Side-chain replacements in a minibinder against a Bacteroidota endonuclease

The target is an endonuclease from Bacteroidota, or possibly one domain of it: MKPGYVYILTNKNNTTLYVGVTSNLAQRLKQHRSKANEKSFTAKYNLDKLVYYKAFQMIGDAIAKEKELKAGKRAKKIALIEGVNPNWENLIPEF

The starting minibinder is: MKLEDLIEAKKMLSDVLKIIEKTKAAGGNQNLQQYVNVVEPIEPFMAYVEDHKITDKKKLKAYKEVEKDLKKLKKEFKKLLIEESKKQ

Computed backbone of the complex, before any changes:
Amino acid sequence: MKPGYVYILTNKNNTTLYVGVTSNLAQRLKQHRSKANEKSFTAKYNLDKLVYYKAFQMIGDAIAKEKELKAGKRAKKIALIEGVNPNWENLIPEF
Amino acid sequence: MKLEDLIEAKKMLSDVLKIIEKTKAAGGNQNLQQYVNVVEPIEPFMAYVEDHKITDKKKLKAYKEVEKDLKKLKKEFKKLLIEESKKQ
């Protein structure tokens, strides 16, 4: 997989934000959404609502963006989300 | 957040670290899916912990141990992502 994706997952209440990076966004979302109840620990904290993603031609650029967002403040992640998804809708919900 | 959740996260990370070291010693290739299976379930938990203040000393110590191991594994995960992208 050549392209890379940065994505942001959250919970139903939009209180916890997780920034991830992957080479296969569809497979990654399927894992988050299909395994929500497998173990008490991982199911309890699992996040399956996609509120932001961006494709990069090179995975290295996606990794750099992920690192930037994780180092930054919550407000920066909120600005990115609301810039393209102001209603915090679940993106790509078919998975 | 319970101390048992941190202990479980630490065990998951320790188990994967042992497998990685055994694979390297045997000359085998690292398995990207092993990193994904452990790192990605633990990161939402760590994000939750970061949003909530830890006041208990035992929980704080356990959190720092999990954070240390998770950073190590995330470095390896990102290296593998880059290596896979170069095969194309």

All structures and binding changes described here are computed predictions, not laboratory measurements.

The first step makes two replacements in the binder's second helix, Glu40Lys and Phe45Tyr. Glu40 forms a salt bridge with target Arg28, while Phe45 rests against target Phe41 and Tyr45. Predicted binding with this pair worsens, and the starting design remains the incumbent. The variant cannot be placed reliably on the target. Repulsion between the new lysine and Arg28 is plausible, but its effect cannot be separated from that of the added hydroxyl.

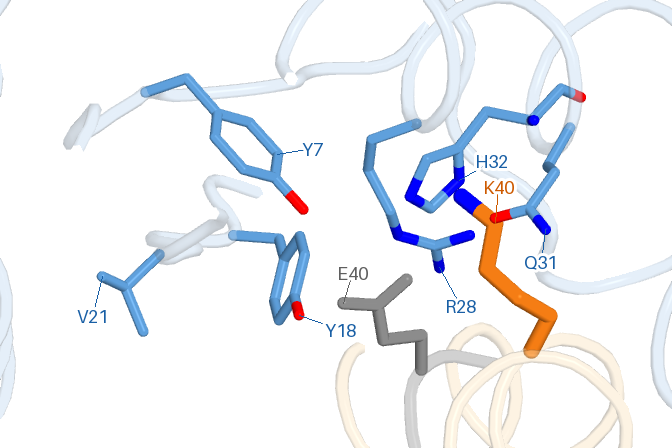
Glu40Lys overlaid on the earlier pose near target Tyr18, Arg28 and His32, with the old side chain gray, the new one orange and target residues blue. Each close-up shows one of several predicted models, with close polar atoms joined by dashes; the text counts only contacts that most of the models share.

The second step combines Pro44Val with Ser85Trp. Pro44, in the second helix, touches target Tyr18 and Leu47; Ser85, in the third, touches target Ile59. The mutant is classified as affinity-enhancing in the prediction and becomes the incumbent. Val44 keeps the proline's partners and adds target Tyr45. Trp85 spreads across target Met1, Ser23, Met58 and Ile59 and hydrogen-bonds to the backbone of Lys2. A more regular helix without proline and greater burial by the indole could each contribute.

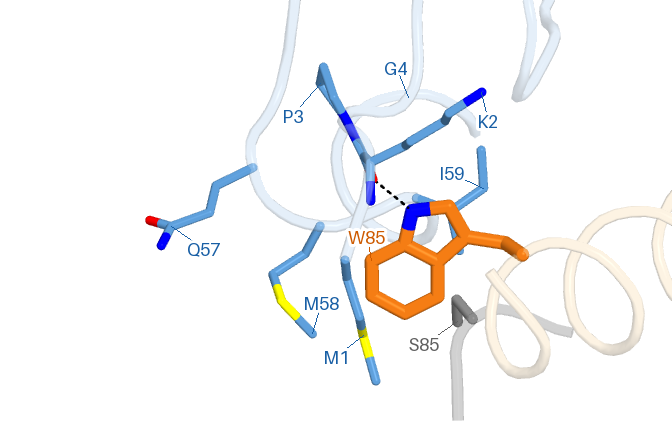
Ser85Trp with target Met1, Lys2, Met58 and Ile59.

Next come Asn31Ser, in a loop without lasting target contact, and Lys78Tyr, in the third helix, where the lysine touches target Ile63 and pairs with Glu66. The predicted direction of binding is upward, and both are kept. Tyr78 lies against target Ile63, Glu66 and Lys67, hydrogen-bonding to Glu66. Its ring may cover this helical surface well enough to repay the lost salt bridge, although a contribution from Ser31 cannot be excluded.

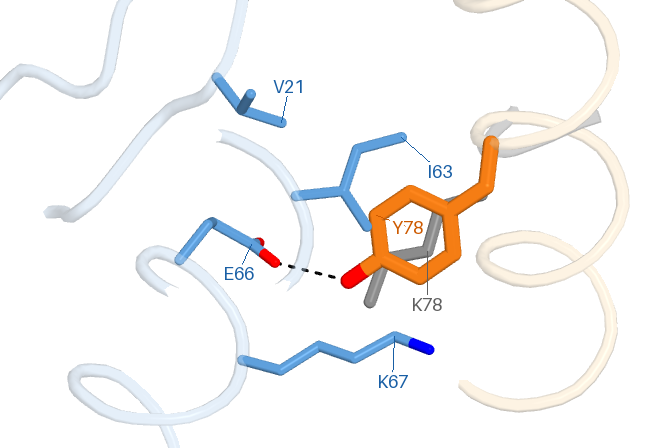
Lys78Tyr with target Ile63, Glu66 and Lys67.

Val44Leu and Leu81Phe then enlarge two hydrophobic residues. Val44 contacts target Tyr18 and Leu47, and Leu81, in the third helix, sits among target Val21, Thr22, Ser23, Ile59 and Ile63. For modelled binding, the pair is strongly detrimental and is discarded. Leu44 gains no partners, while Phe81 retains only the isoleucines, and Trp85 loses target Ser23. One or both sites seem to tolerate extra bulk poorly.

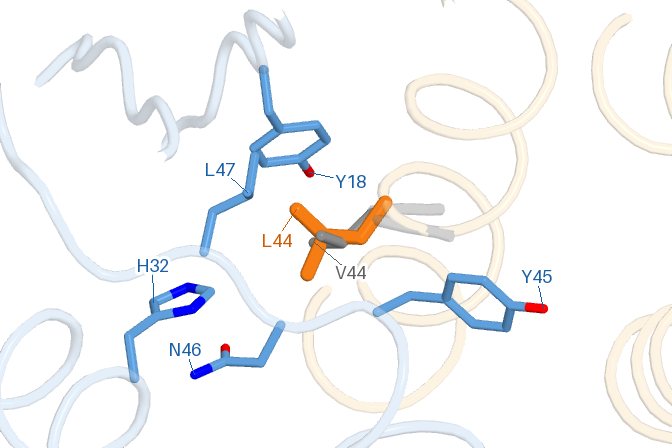
Val44Leu with target Tyr18, Tyr45 and Leu47.

Ala62Lys changes a binder loop residue that makes no persistent target contact. By prediction it is likely an improvement, and it joins the incumbent. The lysine also stays off the target, though binder Glu84 gains a hydrogen bond to target Ser23. The contacts offer no direct explanation.

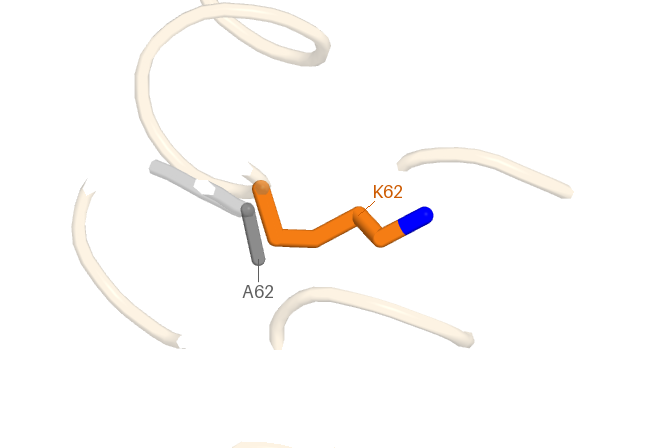
Ala62Lys, with no target residue near enough to draw.

The sixth step pairs Phe45Trp with Asp51Leu in the second helix. Phe45 contacts target Phe41 and Tyr45, and Asp51 hydrogen-bonds to target Thr16. For this variant, computed affinity declines sharply, so the incumbent stands. Trp45 keeps the same aromatic neighbors, Leu51 touches target Thr15, and the binder shifts. The larger ring, the loss of a polar anchor, or both may be responsible.

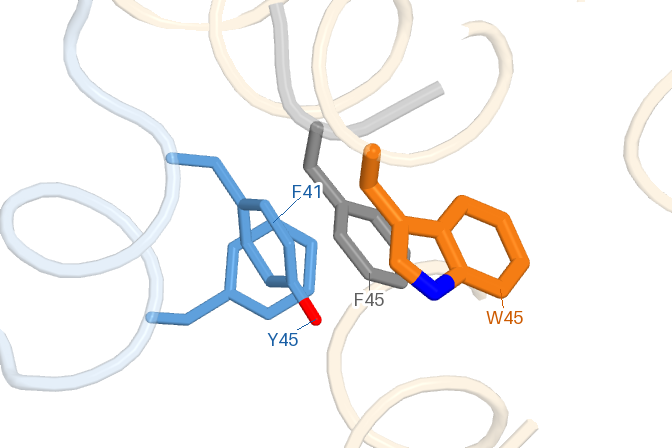
Phe45Trp with target Phe41 and Tyr45.

Phe45Trp is next combined with Tyr48His. Both original residues lean on target Tyr45, and Phe45 also meets target Phe41. Predicted binding with these replacements worsens greatly, and neither is kept. The binder again moves, with Trp45 retaining its partners and His48 only grazing target Thr16. Tryptophan is common to this step and the previous one, which suggests it is too large here, but it is never tested alone.

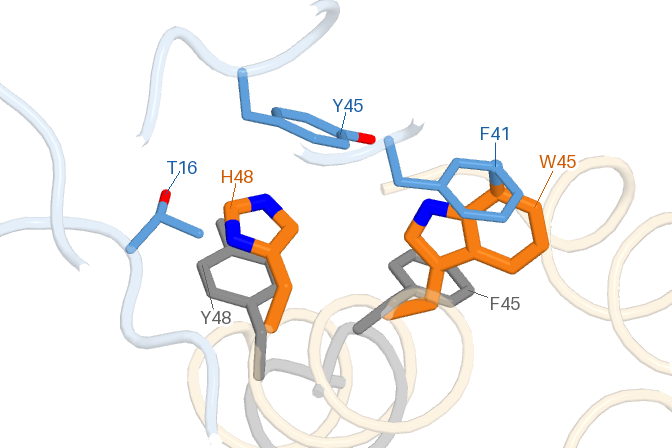
Tyr48His and Phe45Trp with target Thr16, Phe41 and Tyr45, the old binder overlaid on the new pose.

The eighth step introduces Glu43Asn and Trp85Ile. Glu43, in the second helix, hydrogen-bonds to target Tyr18 and forms a salt bridge with Lys70; Trp85 covers target Lys2, Ser23, Met58 and Ile59. The prediction classes the mutant as affinity-neutral, leaving the incumbent in place. In a shifted pose, Asn43 touches Tyr18 and hydrogen-bonds to Lys70, while Ile85 keeps most of the tryptophan's patch but not Met58 or the backbone bond. New contacts from binder Met12 and Asp15 may help offset the losses.

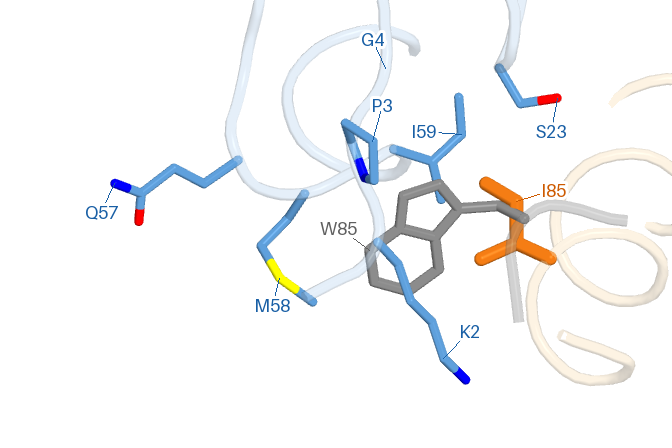
Trp85Ile with target Lys2, Ser23, Met58 and Ile59.

Asn37Tyr alters a second-helix position with no stable target partner. It is likely an improvement in predicted binding and is carried forward. Tyr37 finds no stable partner either, but the binder's first helix engages differently. Asp5 releases target Phe41, Lys44 and Tyr45, while Met12 reaches Tyr45 and Asp15 gains a salt bridge to Lys44 and a hydrogen bond to Tyr45. The benefit therefore appears indirect.

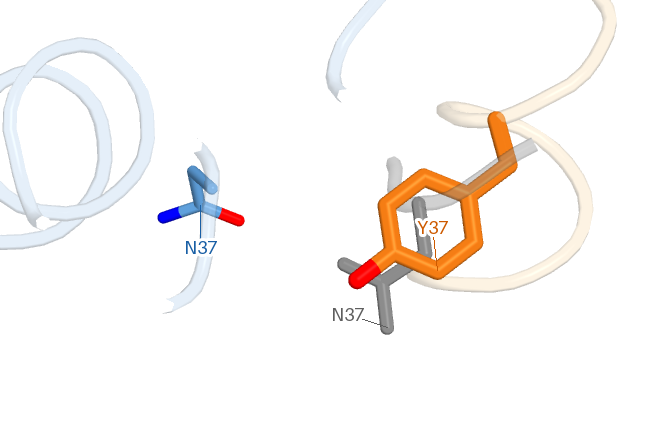
Binder Asn37Tyr beside the target's own Asn37.

Asp15Glu lengthens the first-helix side chain that now holds target Lys44 and Tyr45. For binding to the target, it is predicted to be detrimental and is dropped. Glu15 maintains neither interaction, and contact moves back toward binder Asp5 and Glu8. Since the charge is unchanged, the reach of the carboxylate probably matters.

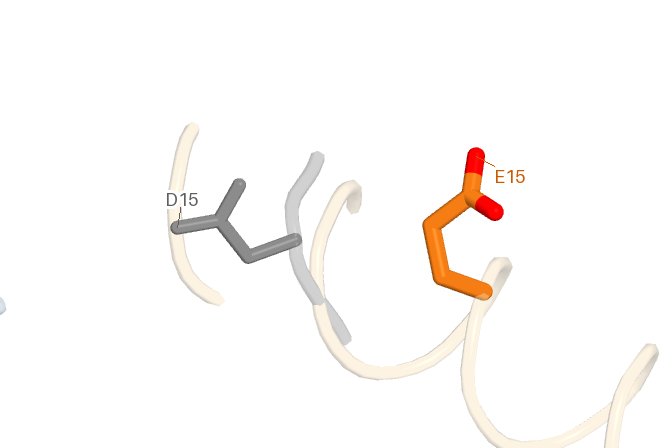
Asp15Glu, the old binder overlaid on the new pose, with no target residue near enough to draw.

Leu17Lys replaces a first-helix residue that does not steadily touch the target. The prediction makes it likely a major setback, and leucine stays. No dependable bound arrangement emerges. Interface contacts do not explain this, though the leucine may support the binder's own helical bundle, where a charge would be costly.

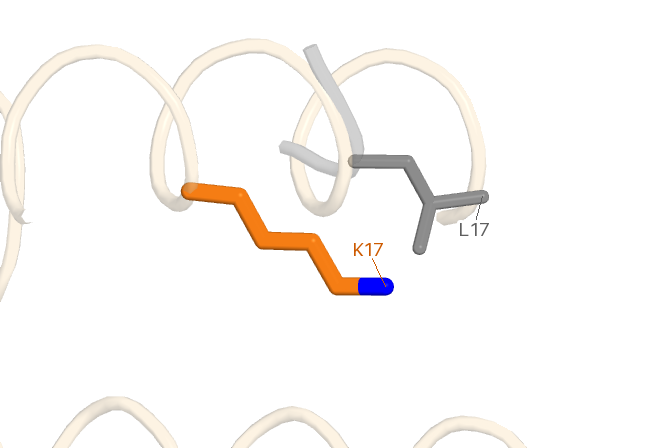
Leu17Lys overlaid on the earlier pose, with no target residue near enough to draw.

The twelfth step joins Val44Met and Tyr78Asp. Val44 sits against target Tyr18, Phe41 and Leu47, and Tyr78 against target Ile63, Glu66 and Lys67. For this variant, expected affinity declines, and the incumbent is retained. As the binder shifts, Met44 reaches target His32 and Asn46 but leaves Phe41. Asp78 forms a salt bridge with Lys67 yet lies close to the negative Glu66. That repulsion, the missing ring or the longer side chain at 44 could account for the decline.

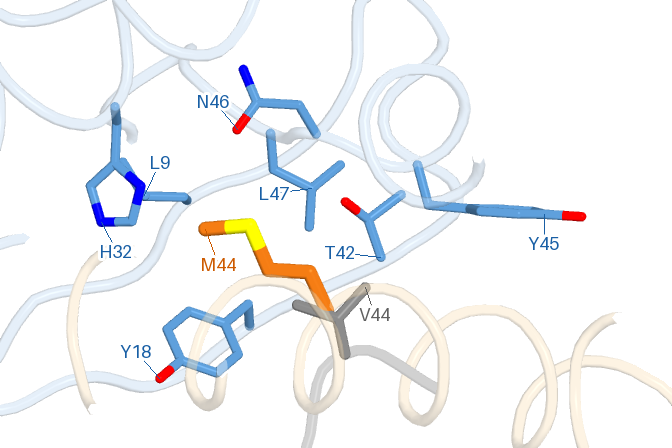
Val44Met with target Tyr18, His32, Asn46 and Leu47.

Val36Met extends a second-helix residue that only brushes target Arg28. The computed direction of binding is steeply downward, so valine is retained. Met36 contacts target Arg28 and Gln31, with a backbone hydrogen bond to Lys35, but the pose changes and binder Asp15 loses target Lys44 and Tyr45. The local gains apparently come at the expense of a better overall fit.

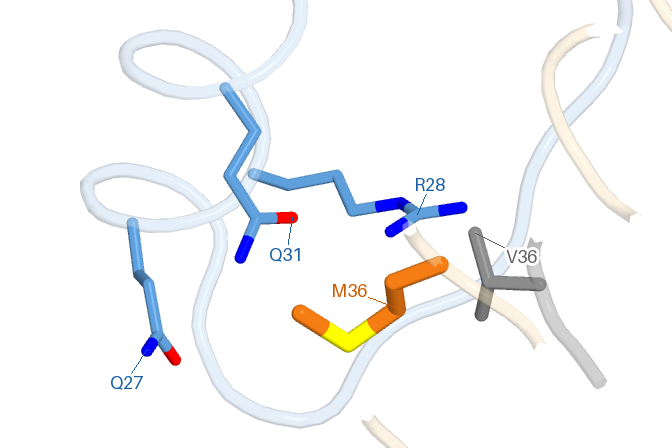
Val36Met with target Gln27, Arg28 and Gln31.

Glu43Asn then returns alongside Val44Glu. Glu43 engages target Tyr18 and Lys70, while Val44 meets target Tyr18, Phe41 and Leu47. The mutant is predicted to be strongly affinity-reducing and is set aside. Both new residues touch only Tyr18, and binder Asp15 loses its partners. Because Glu43Asn was tolerated in an earlier pairing, the likelier cause is the charge that Glu44 brings into a hydrophobic site.

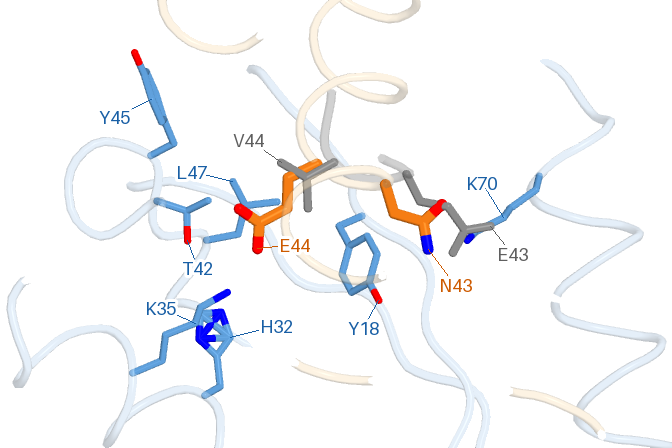
Val44Glu and Glu43Asn with target Tyr18, Tyr45, Leu47 and Lys70.

Gln33Leu makes a polar second-helix residue with no regular target contact hydrophobic. Predicted binding moves far downward, and the incumbent is unchanged. The variant's position on the target is too uncertain to interpret, so the contacts leave the result unexplained.

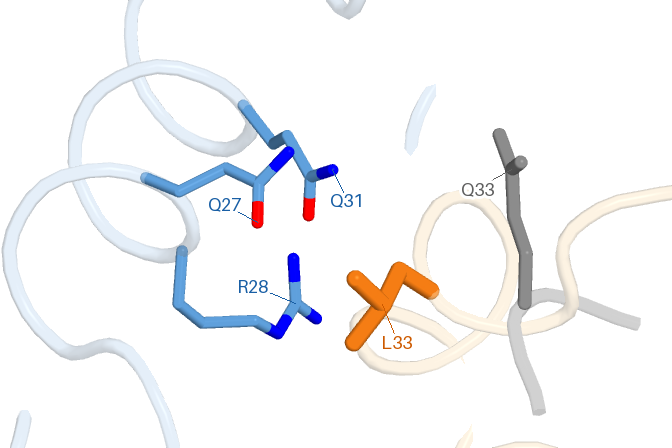
Gln33Leu overlaid on the earlier pose near target Gln27, Arg28 and Gln31.

The sixteenth step combines Asp15Glu with Gln34Glu. Asp15 bonds to target Lys44 and Tyr45, whereas Gln34, in the second helix, has no lasting partner. For modelled binding, the pair is severely detrimental and is not adopted. Neither glutamate holds the target, and binder Asp51 and His52 lose contacts with target Thr16. Asp15Glu alone costs less, so Gln34Glu seems to add a penalty, perhaps through its extra charge.

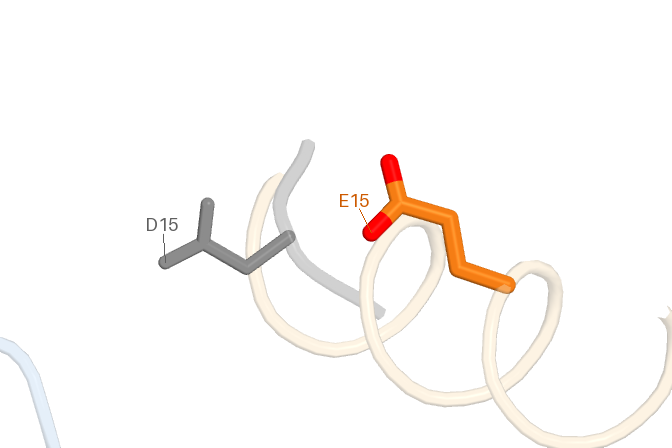
Asp15Glu in the paired variant, the old binder overlaid on the new pose, with no target residue near enough to draw.

The best design carries Asn31Ser, Asn37Tyr, Pro44Val, Ala62Lys, Lys78Tyr and Ser85Trp. It has a confidently modelled interface and is predicted to bind far better than the start: MKLEDLIEAKKMLSDVLKIIEKTKAAGGNQSLQQYVYVVEPIEVFMAYVEDHKITDKKKLKKYKEVEKDLKKLKKEFYKLLIEEWKKQ

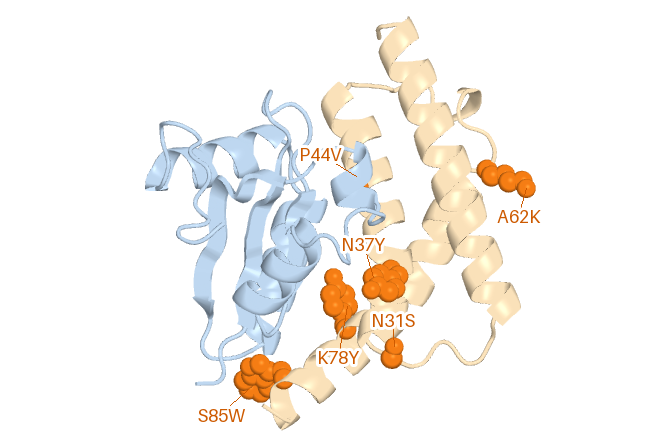
The final complex, with the target pale blue, the binder pale orange and side chains that differ from the start as orange spheres.

The predictions favor a binder that covers the target's hydrophobic patches with closely fitted side chains. Compact Val44 meets target Tyr18, Phe41 and Leu47, with binder Met12, Val16 and Pro41 also around Phe41. On the third helix, Tyr78, Leu81 and Ile82 surround target Ile63, and a sizeable hydrophobic residue at 85 covers target Ile59. Acidic binder residues supply the polar anchors: Asp15 to target Lys44, Glu40 to Arg28, Glu43 to Lys70 and Asp51 to Arg74, although asparagine may serve at 43. Binder Tyr37 and Lys62 are favored without steady contact. The predictions disfavor lengthening Asp15 or Val36, charging Leu17 and putting leucine at 33. Less certainly, because the evidence comes from paired replacements, they also disfavor charge reversal at 40, an acid at 34, 44 or 78, and added bulk at 44, 45 or 81.